Mutations in a minibinder directed at a bacterial winged helix protein

The target is a bacterial winged helix DNA-binding domain-containing protein, and the sequence used may be a single domain of it. The site is a largely helical surface of hydrophobic side chains interspersed with polar and charged ones.

Target sequence: MSNKEDIQFDYKELDDVIHARIRLAIMTILLTRGQTDFKTLKLKTNTTDGNLSTHLRKLENAKYIIVEKSFLNRKPITIYFVSDIGKKAYAIYLKRLEDLVSLNI

Starting minibinder, 75 residues: GSSSSSSRSARLARIKARVFMLLRELDELERRLRASDDGDDDDDEEFFIEFFEELKEFLKDAFRFLEKDEDDDDD

Predicted structure:
């Protein structure tokens, strides 16, 4: 009775974790600039501490970014960078966007 | 290991080019839908127009930091 067919398979290929304004921005910043600290991410995304922190946690939970404690001038800082899994997911995401806008019509 | 400035510049250029093409494709899709639109009641066309407008604004917002042609030589 219940259908186990993958009816929504093709259109649901956009990654929900990456497909958010701030999370896509975070991933792109990290992929283009490399390891980046919280302060720089906040400036580049033009958002609040809480909003940035929430979305970084979502990316970390998906294992798309790695959070690493480090030191700058003997002060602890947190730096972020994209994992290998995140790099692949981002590449797939951009390709799906291109497919969507190019092939949908 | 590569030079951070050179490698970063290449990745940035590649991403910029892809985003630019996405925005152009979205503009073209909207133009084609509006050119065929006679004010008919087709909900699918209206849905696609709104979807493409939202996606375009989404991409502009998400990639806003790419508009800044800042001195990337700070490293």
């Amino acid at each position: 009775m219940s259908n186990k067919e993958d009816i929504q398979f093709d259109y649901k290929e956009l990654d929900d974790v990456i497909h958010a304004r701030i999370r896509l921005a975070i991933m792109t910043i990290l992929l283009t600039r490399g390891q980046t600290d919280f302060k720089t991410l906040k400036l580049k995304t033009n958002t609040t501490d809480g909003n940035l922190s929430t979305h970084l946690r979502k990316l970390e939970n998906a294992k798309y970014i790695i959070v690493e404690k480090s030191f700058l001038n003997r002060k602890p800082i947190t730096i972020y960078f994209v994992s290998d899994i995140g790099k692949k997911a981002y590449a797939i995401y951009l390709k799906r966007l291109e497919d969507l806008v190019s092939l949908n019509i | 290991g590569s030079s951070s400035s050179s490698s970063r510049s290449a990745r940035l250029a590649r991403i910029k080019a892809r985003v630019f093409m996405l925005l152009r494709e979205l503009d073209e899709l909207e133009r084609r839908l509006r050119a065929s639109d006679d004010g008919d009641d087709d909900d699918d066309e209206e849905f696609f127009i709104e979807f493409f407008e939202e996606l375009k604004e989404f991409l502009k917002d998400a990639f806003r930091f790419l508009e800044k042609d800042e001195d990337d030589d700070d490293d």

All structures and binding outcomes here are computer predictions, with no laboratory measurement. Helix 1 of the starting binder runs from target Thr32 and Arg33 past Leu94 and Glu98 to Val101 and Ile105. Helix 2 covers target Leu97, Leu100 and the stretch from His19 to Ile29. Each variant is made from, and compared with, the best design so far, called the template.

The first variant combines L12Y and F51W. Binder Leu12, in helix 1, rests on target Thr32, and binder Phe51, in helix 2, on target Leu100. The variant is predicted to bind more weakly and is set aside. Both new rings keep those contacts, and the tryptophan also reaches target Tyr11, so the contacts do not explain the decline.

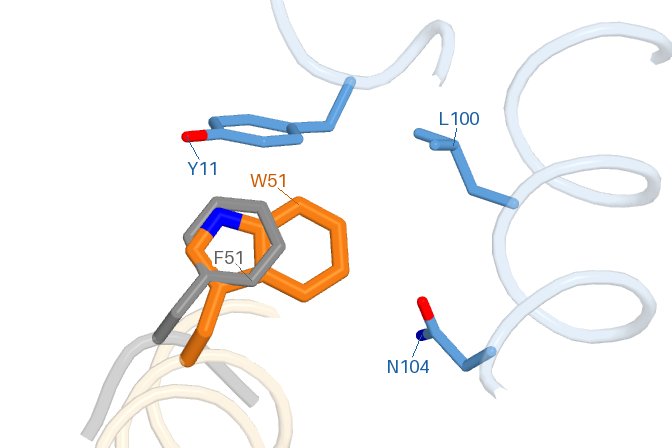
F51W with target Tyr11, Leu100 and Asn104, showing the old side chain in gray, the new one in orange and target residues in blue. These views use one predicted model apiece and draw its polar contacts as dashes; some don't hold up in repeat predictions, and the text doesn't count them.

L55T replaces a helix 2 leucine that lies against target Leu97. The calculation disfavors it, and the template stands. Threonine makes no lasting target contact, and binder Leu33 loses target Ile105. The shorter, more polar side chain probably cannot cover the hydrophobic patch that leucine reaches.

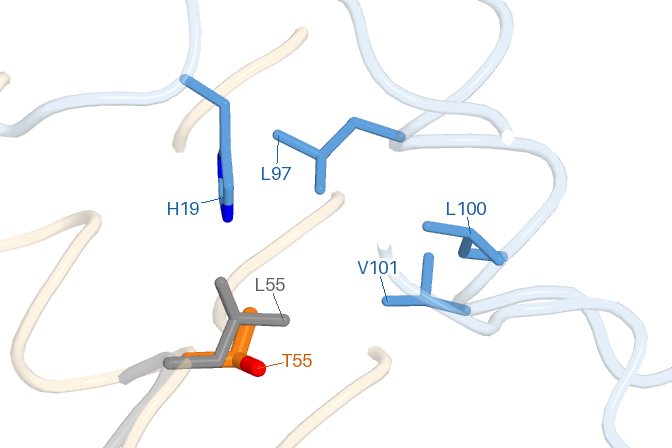
L55T with target His19, Leu97, Leu100 and Val101.

F48Q and F51W change two helix 2 phenylalanines, the first without a stable target contact and the second touching target Leu100. Predicted binding is about the same, and neither mutation is kept. The glutamine only grazes target Ile7, while the tryptophan trades target Leu100 for Phe9, perhaps an even exchange of hydrophobic partners.

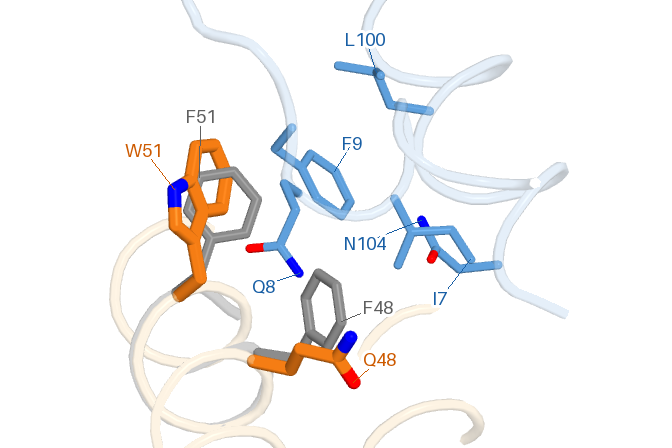
F48Q and F51W with target Ile7, Gln8, Phe9 and Leu100.

L12Y alone alters the leucine beside target Thr32. The calculation has no clear preference, so leucine stays. Tyrosine meets the same threonine, and its extra bulk appears to find no further partner.

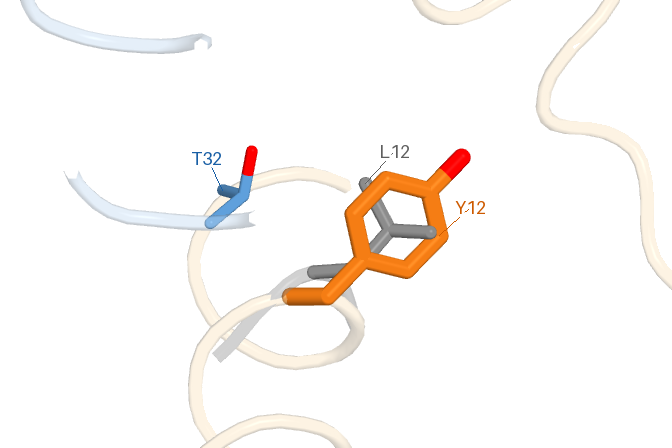
L12Y with target Thr32.

F58N replaces a helix 2 ring seated among target His19, Ala20, Arg21 and Leu24. The variant is a poorer predicted binder and is dropped. The model cannot place it reliably, so its contacts are unknown. A small polar amide is probably a poor substitute for a ring that covers so much surface.

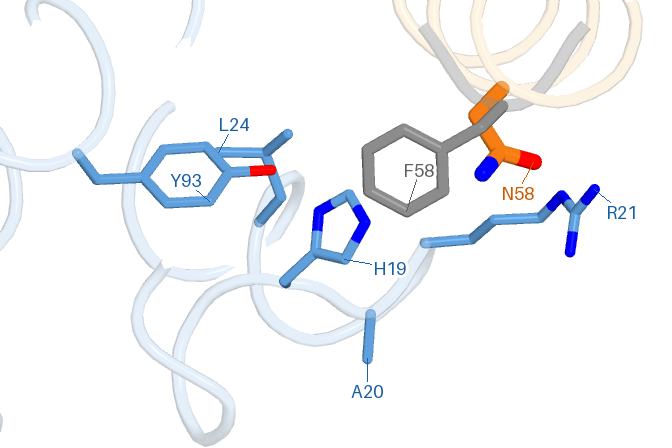
F58N, overlaid on the earlier design's pose, with target His19, Ala20, Arg21 and Leu24.

E25L is next paired with D61E. Binder Glu25 touches target Val101, and binder Asp61 forms a salt bridge with target Arg21. Predicted binding hardly changes, and the template is retained. The new leucine meets target Ile105, while the glutamate stays against Arg21 without the salt bridge. New packing, including binder Leu66 on target Thr28, may offset that loss.

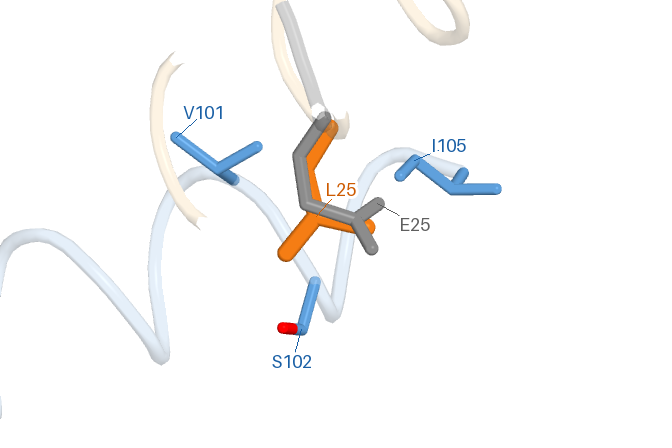
E25L with target Val101, Ser102 and Ile105.

R18I and F65L alter one residue in each helix. Binder Arg18 lies on target Leu94 and pairs with Glu98, while binder Phe65 covers target Ala25, Thr28 and Ile29. The variant is predicted to bind far more weakly and is discarded. No dependable pose emerges. Loss of the salt bridge, the broad ring or both could be responsible.

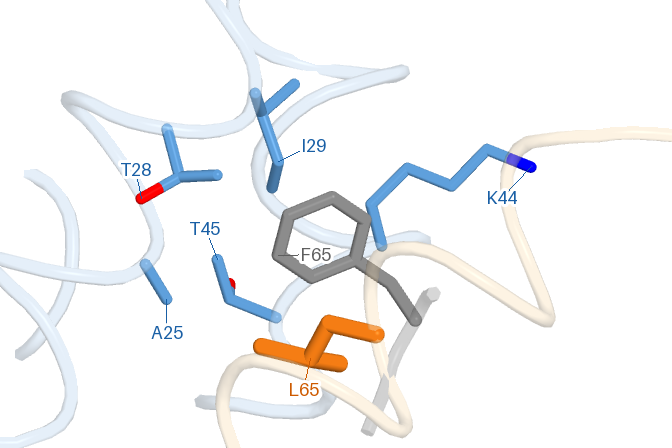
F65L with target Ala25, Thr28, Ile29 and Lys44.

F51W alone enlarges the ring that sits on target Leu100. It leaves predicted binding about level and is not adopted. The tryptophan moves to target Phe9 and Tyr11, hydrogen bonding to the latter, but binder Leu29 and Leu33 both lose target Ile105. These gains and losses may cancel. Neither mutation of the first variant therefore reproduces its decline singly.

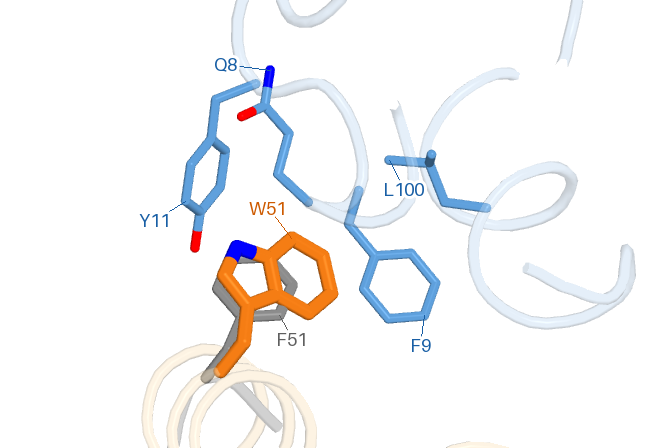
F51W with target Gln8, Phe9, Tyr11 and Leu100.

E25M and F65R replace the glutamate touching target Val101 and the ring over target Ala25, Thr28 and Ile29. By the model, this variant is much less likely to bind, and the template stands. Its placement is uncertain. A charged arginine plausibly suits that mostly nonpolar patch poorly, although the methionine's effect cannot be separated.

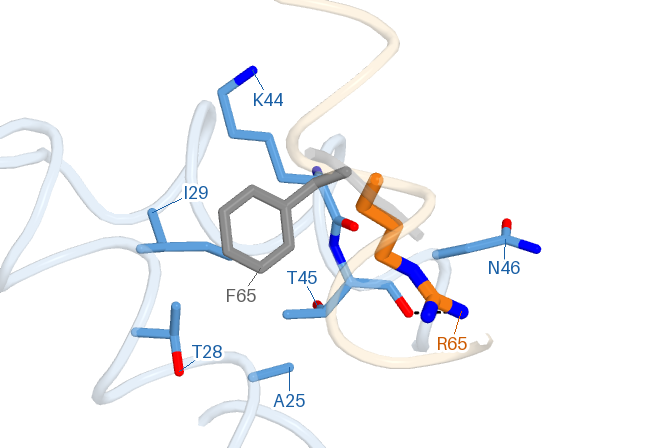
F65R with target Ala25, Thr28, Ile29 and Lys44.

K68E reverses the charge of a helix 2 lysine that has no persistent target contact. Predicted binding is essentially unchanged, and lysine is kept. Glutamate finds no partner either, which suggests that charge matters little here.

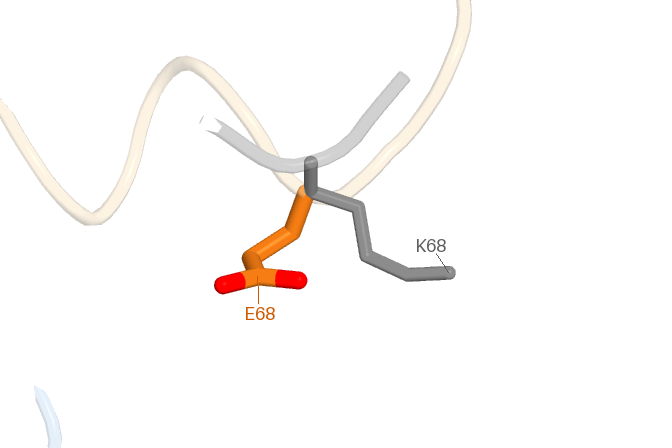
K68E, with no target residue near enough to be drawn.

R32Y is combined with F63W. Binder Arg32 has no regular partner on the target, whereas binder Phe63 rests against target Leu24 and Thr28. The calculation strongly disfavors the pair, which is not kept. No reliable complex is modelled. The larger indole may fit badly where phenylalanine sat, but an effect of the tyrosine cannot be excluded.

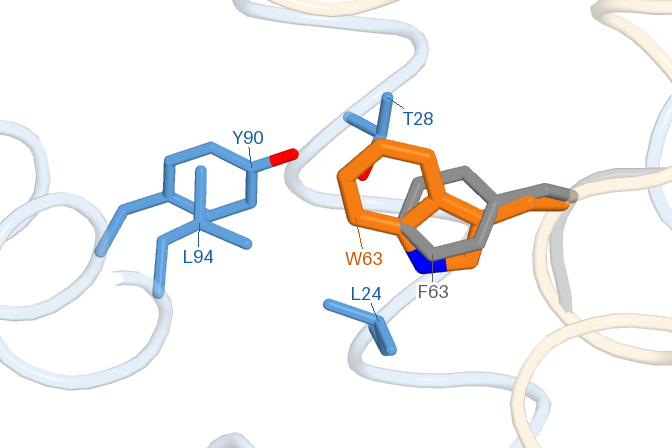
F63W with target Leu24, Thr28, Tyr90 and Leu94.

F63R and F65Y change the helix 2 rings that together cover target Leu24, Ala25, Thr28 and Ile29. This is a much poorer predicted binder, and the starting design remains the template. The model settles on no trustworthy pose. Bringing a charge and a hydroxyl to this surface probably disrupts hydrophobic packing, though each mutation's share is unknown.

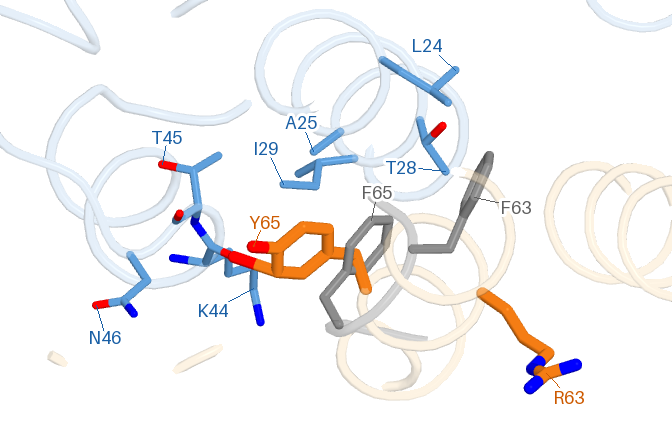
F63R and F65Y with target Leu24, Ala25, Thr28 and Ile29.

E30L is paired with F51W. Binder Glu30, in helix 1, makes no sustained target contact, and binder Phe51 touches target Leu100. The variant is predicted to bind more tightly and becomes the template, carrying both mutations forward. The tryptophan spans target Phe9 and Leu100, and binder Phe48 gains target Ile105, although binder Phe65 loses target Ala25. Because F51W alone is neutral, E30L appears to contribute, by itself or jointly. The leucine does not engage the target, so its effect is presumably indirect, perhaps through the stability or arrangement of the binder's helices.

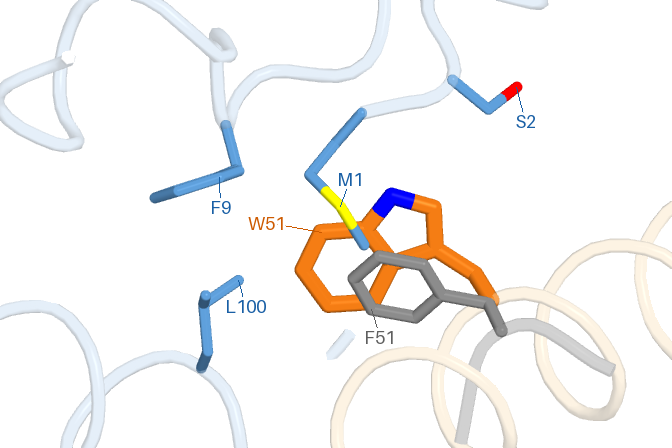
F51W with target Met1, Ser2, Phe9 and Leu100.

I15V and F58N are made on this template, where binder Ile15 touches target Thr32 and binder Phe58 sits among target His19, Ala20, Arg21 and Leu24. The pair is predicted to weaken binding greatly and is dropped. Valine only brushes target Thr32 and Tyr90. Asparagine hydrogen bonds to target Arg21 but loses the ring's other partners, and binder Phe63 loses target Leu24. The polar contact apparently cannot repay the lost packing.

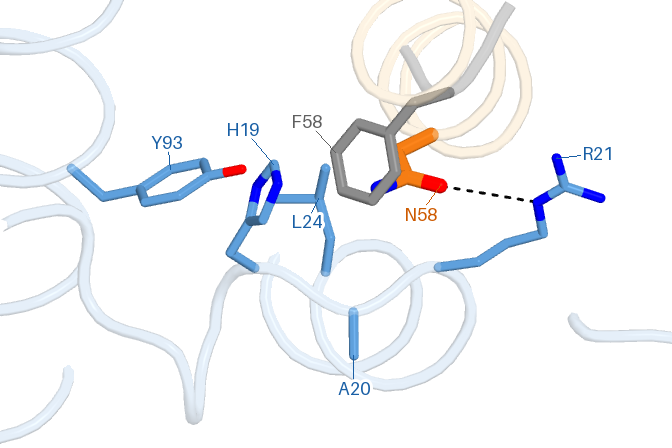
F58N with target His19, Ala20, Arg21, Leu24 and Tyr93.

D69M replaces a helix 2 aspartate that lacks a stable target contact. The calculation favors it, and it joins E30L and F51W in the template. Methionine lies against target Ile29, and binder Phe65 regains target Ala25, although some packing elsewhere is lost, including binder Trp51 on target Phe9. The flexible nonpolar side chain probably extends the hydrophobic face of helix 2 by a turn.

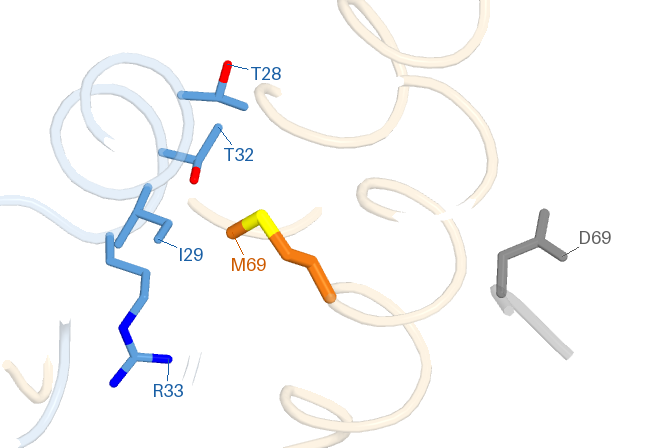
D69M, with the old binder overlaid on the new pose, beside target Thr28, Ile29, Thr32 and Arg33.

R18I and F58N replace the arginine that meets target Leu94 and Glu98 and the ring at target His19, Ala20, Arg21 and Leu24. By the model, the variant is far less likely to bind, and it is set aside. It cannot be positioned with confidence. F58N is already unfavorable alone in the starting design, and removing the salt bridge may add to the cost.

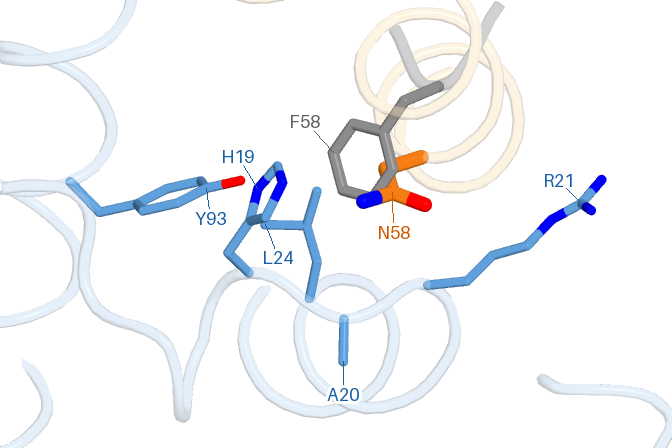
F58N beside target His19, Ala20, Arg21 and Leu24.

L26I, at a helix 1 leucine touching target Val101, is combined with F58N, at the ring between target His19 and Leu24. The variant is predicted to bind much more weakly and is not retained. Isoleucine preserves the Val101 contact, whereas asparagine holds only target Arg21. Loss of the ring's packing is the likelier cause, and new contacts such as binder Trp51 with target His19 do not appear to compensate.

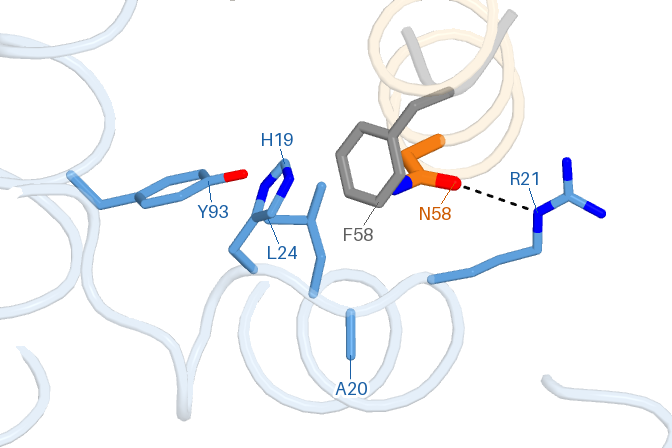
F58N among target His19, Ala20, Arg21, Leu24 and Tyr93.

L33K and F58D change the helix 1 leucine on target Ile105 and the same helix 2 ring beside target Arg21. The result is a far poorer predicted binder, leaving the template in place. Its pose is unresolved. Both mutations put charge where a hydrophobic side chain met the target, and either could contribute.

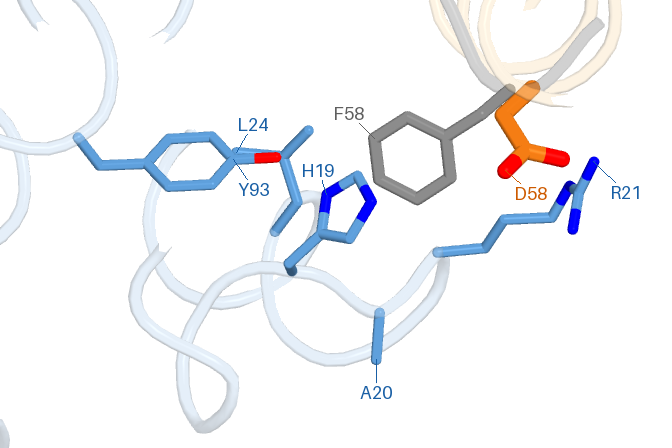
F58D, overlaid on the earlier design's pose, with target His19, Ala20, Arg21 and Leu24.

F58E alone replaces the ring touching target His19, Ala20, Arg21 and Leu24. It is predicted to weaken binding sharply, and phenylalanine stays. The model gives no dependable placement. Although glutamate could in principle pair with target Arg21, this patch seems to need nonpolar bulk more than a complementary charge.

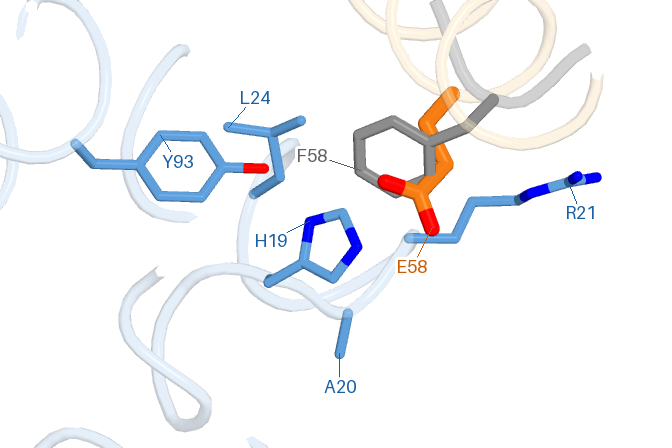
F58E with target His19, Ala20, Arg21, Leu24 and Tyr93.

The best design overall carries E30L, F51W and D69M and is a far better predicted binder than the starting design. In its confidently modelled interface, binder Trp51 lies against target Tyr11, Leu14 and Leu100, while binder Phe47 and Phe48 meet target Tyr11 and Ile7, respectively. Binder Asp44 forms a salt bridge with target Lys4, as does binder Asp73 with target Arg33.

Final sequence: GSSSSSSRSARLARIKARVFMLLRELDELLRRLRASDDGDDDDDEEFFIEWFEELKEFLKDAFRFLEKMEDDDDD

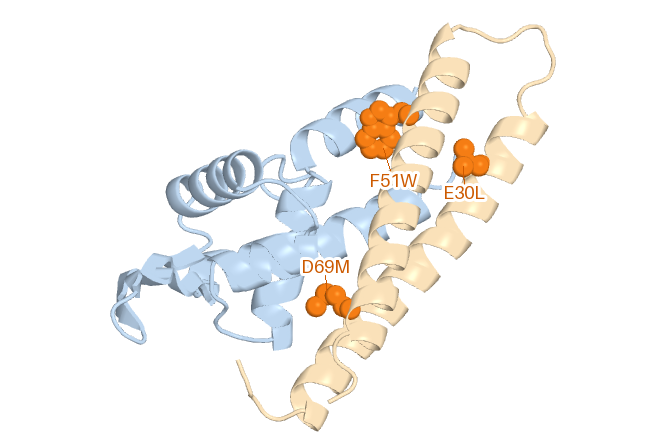
The final complex, with the target in pale blue, the binder in pale orange and the side chains changed by E30L, F51W and D69M as orange spheres.

The predictions favor a binder with a long hydrophobic face on helix 2. Single mutations give the clearest support for a phenylalanine at binder position 58 against target His19, Ala20, Arg21 and Leu24, a leucine at 55 against target Leu97, and a methionine at 69 against target Ile29. Tryptophan at binder position 51 is favored in company with leucine at 30, but not alone. Binder Phe63 and Phe65 also appear worth keeping, although they are changed only in double mutants and Phe63 has no steady target contact in the final model.

On helix 1, the favored design presents Leu22, Leu26, Leu29 and Leu33 to the target surface formed by Leu97, Val101 and Ile105. It also retains salt bridges from binder Arg18 to target Glu98 and from binder Asp61, in helix 2, to target Arg21, though neither is tested in isolation. The calculations disfavor polar or acidic replacements at binder position 58, a short polar one at 55, and the combinations that bring charge to positions 33, 63 or 65. A larger ring at binder position 12 or a reversed charge at 68 offers no predicted gain.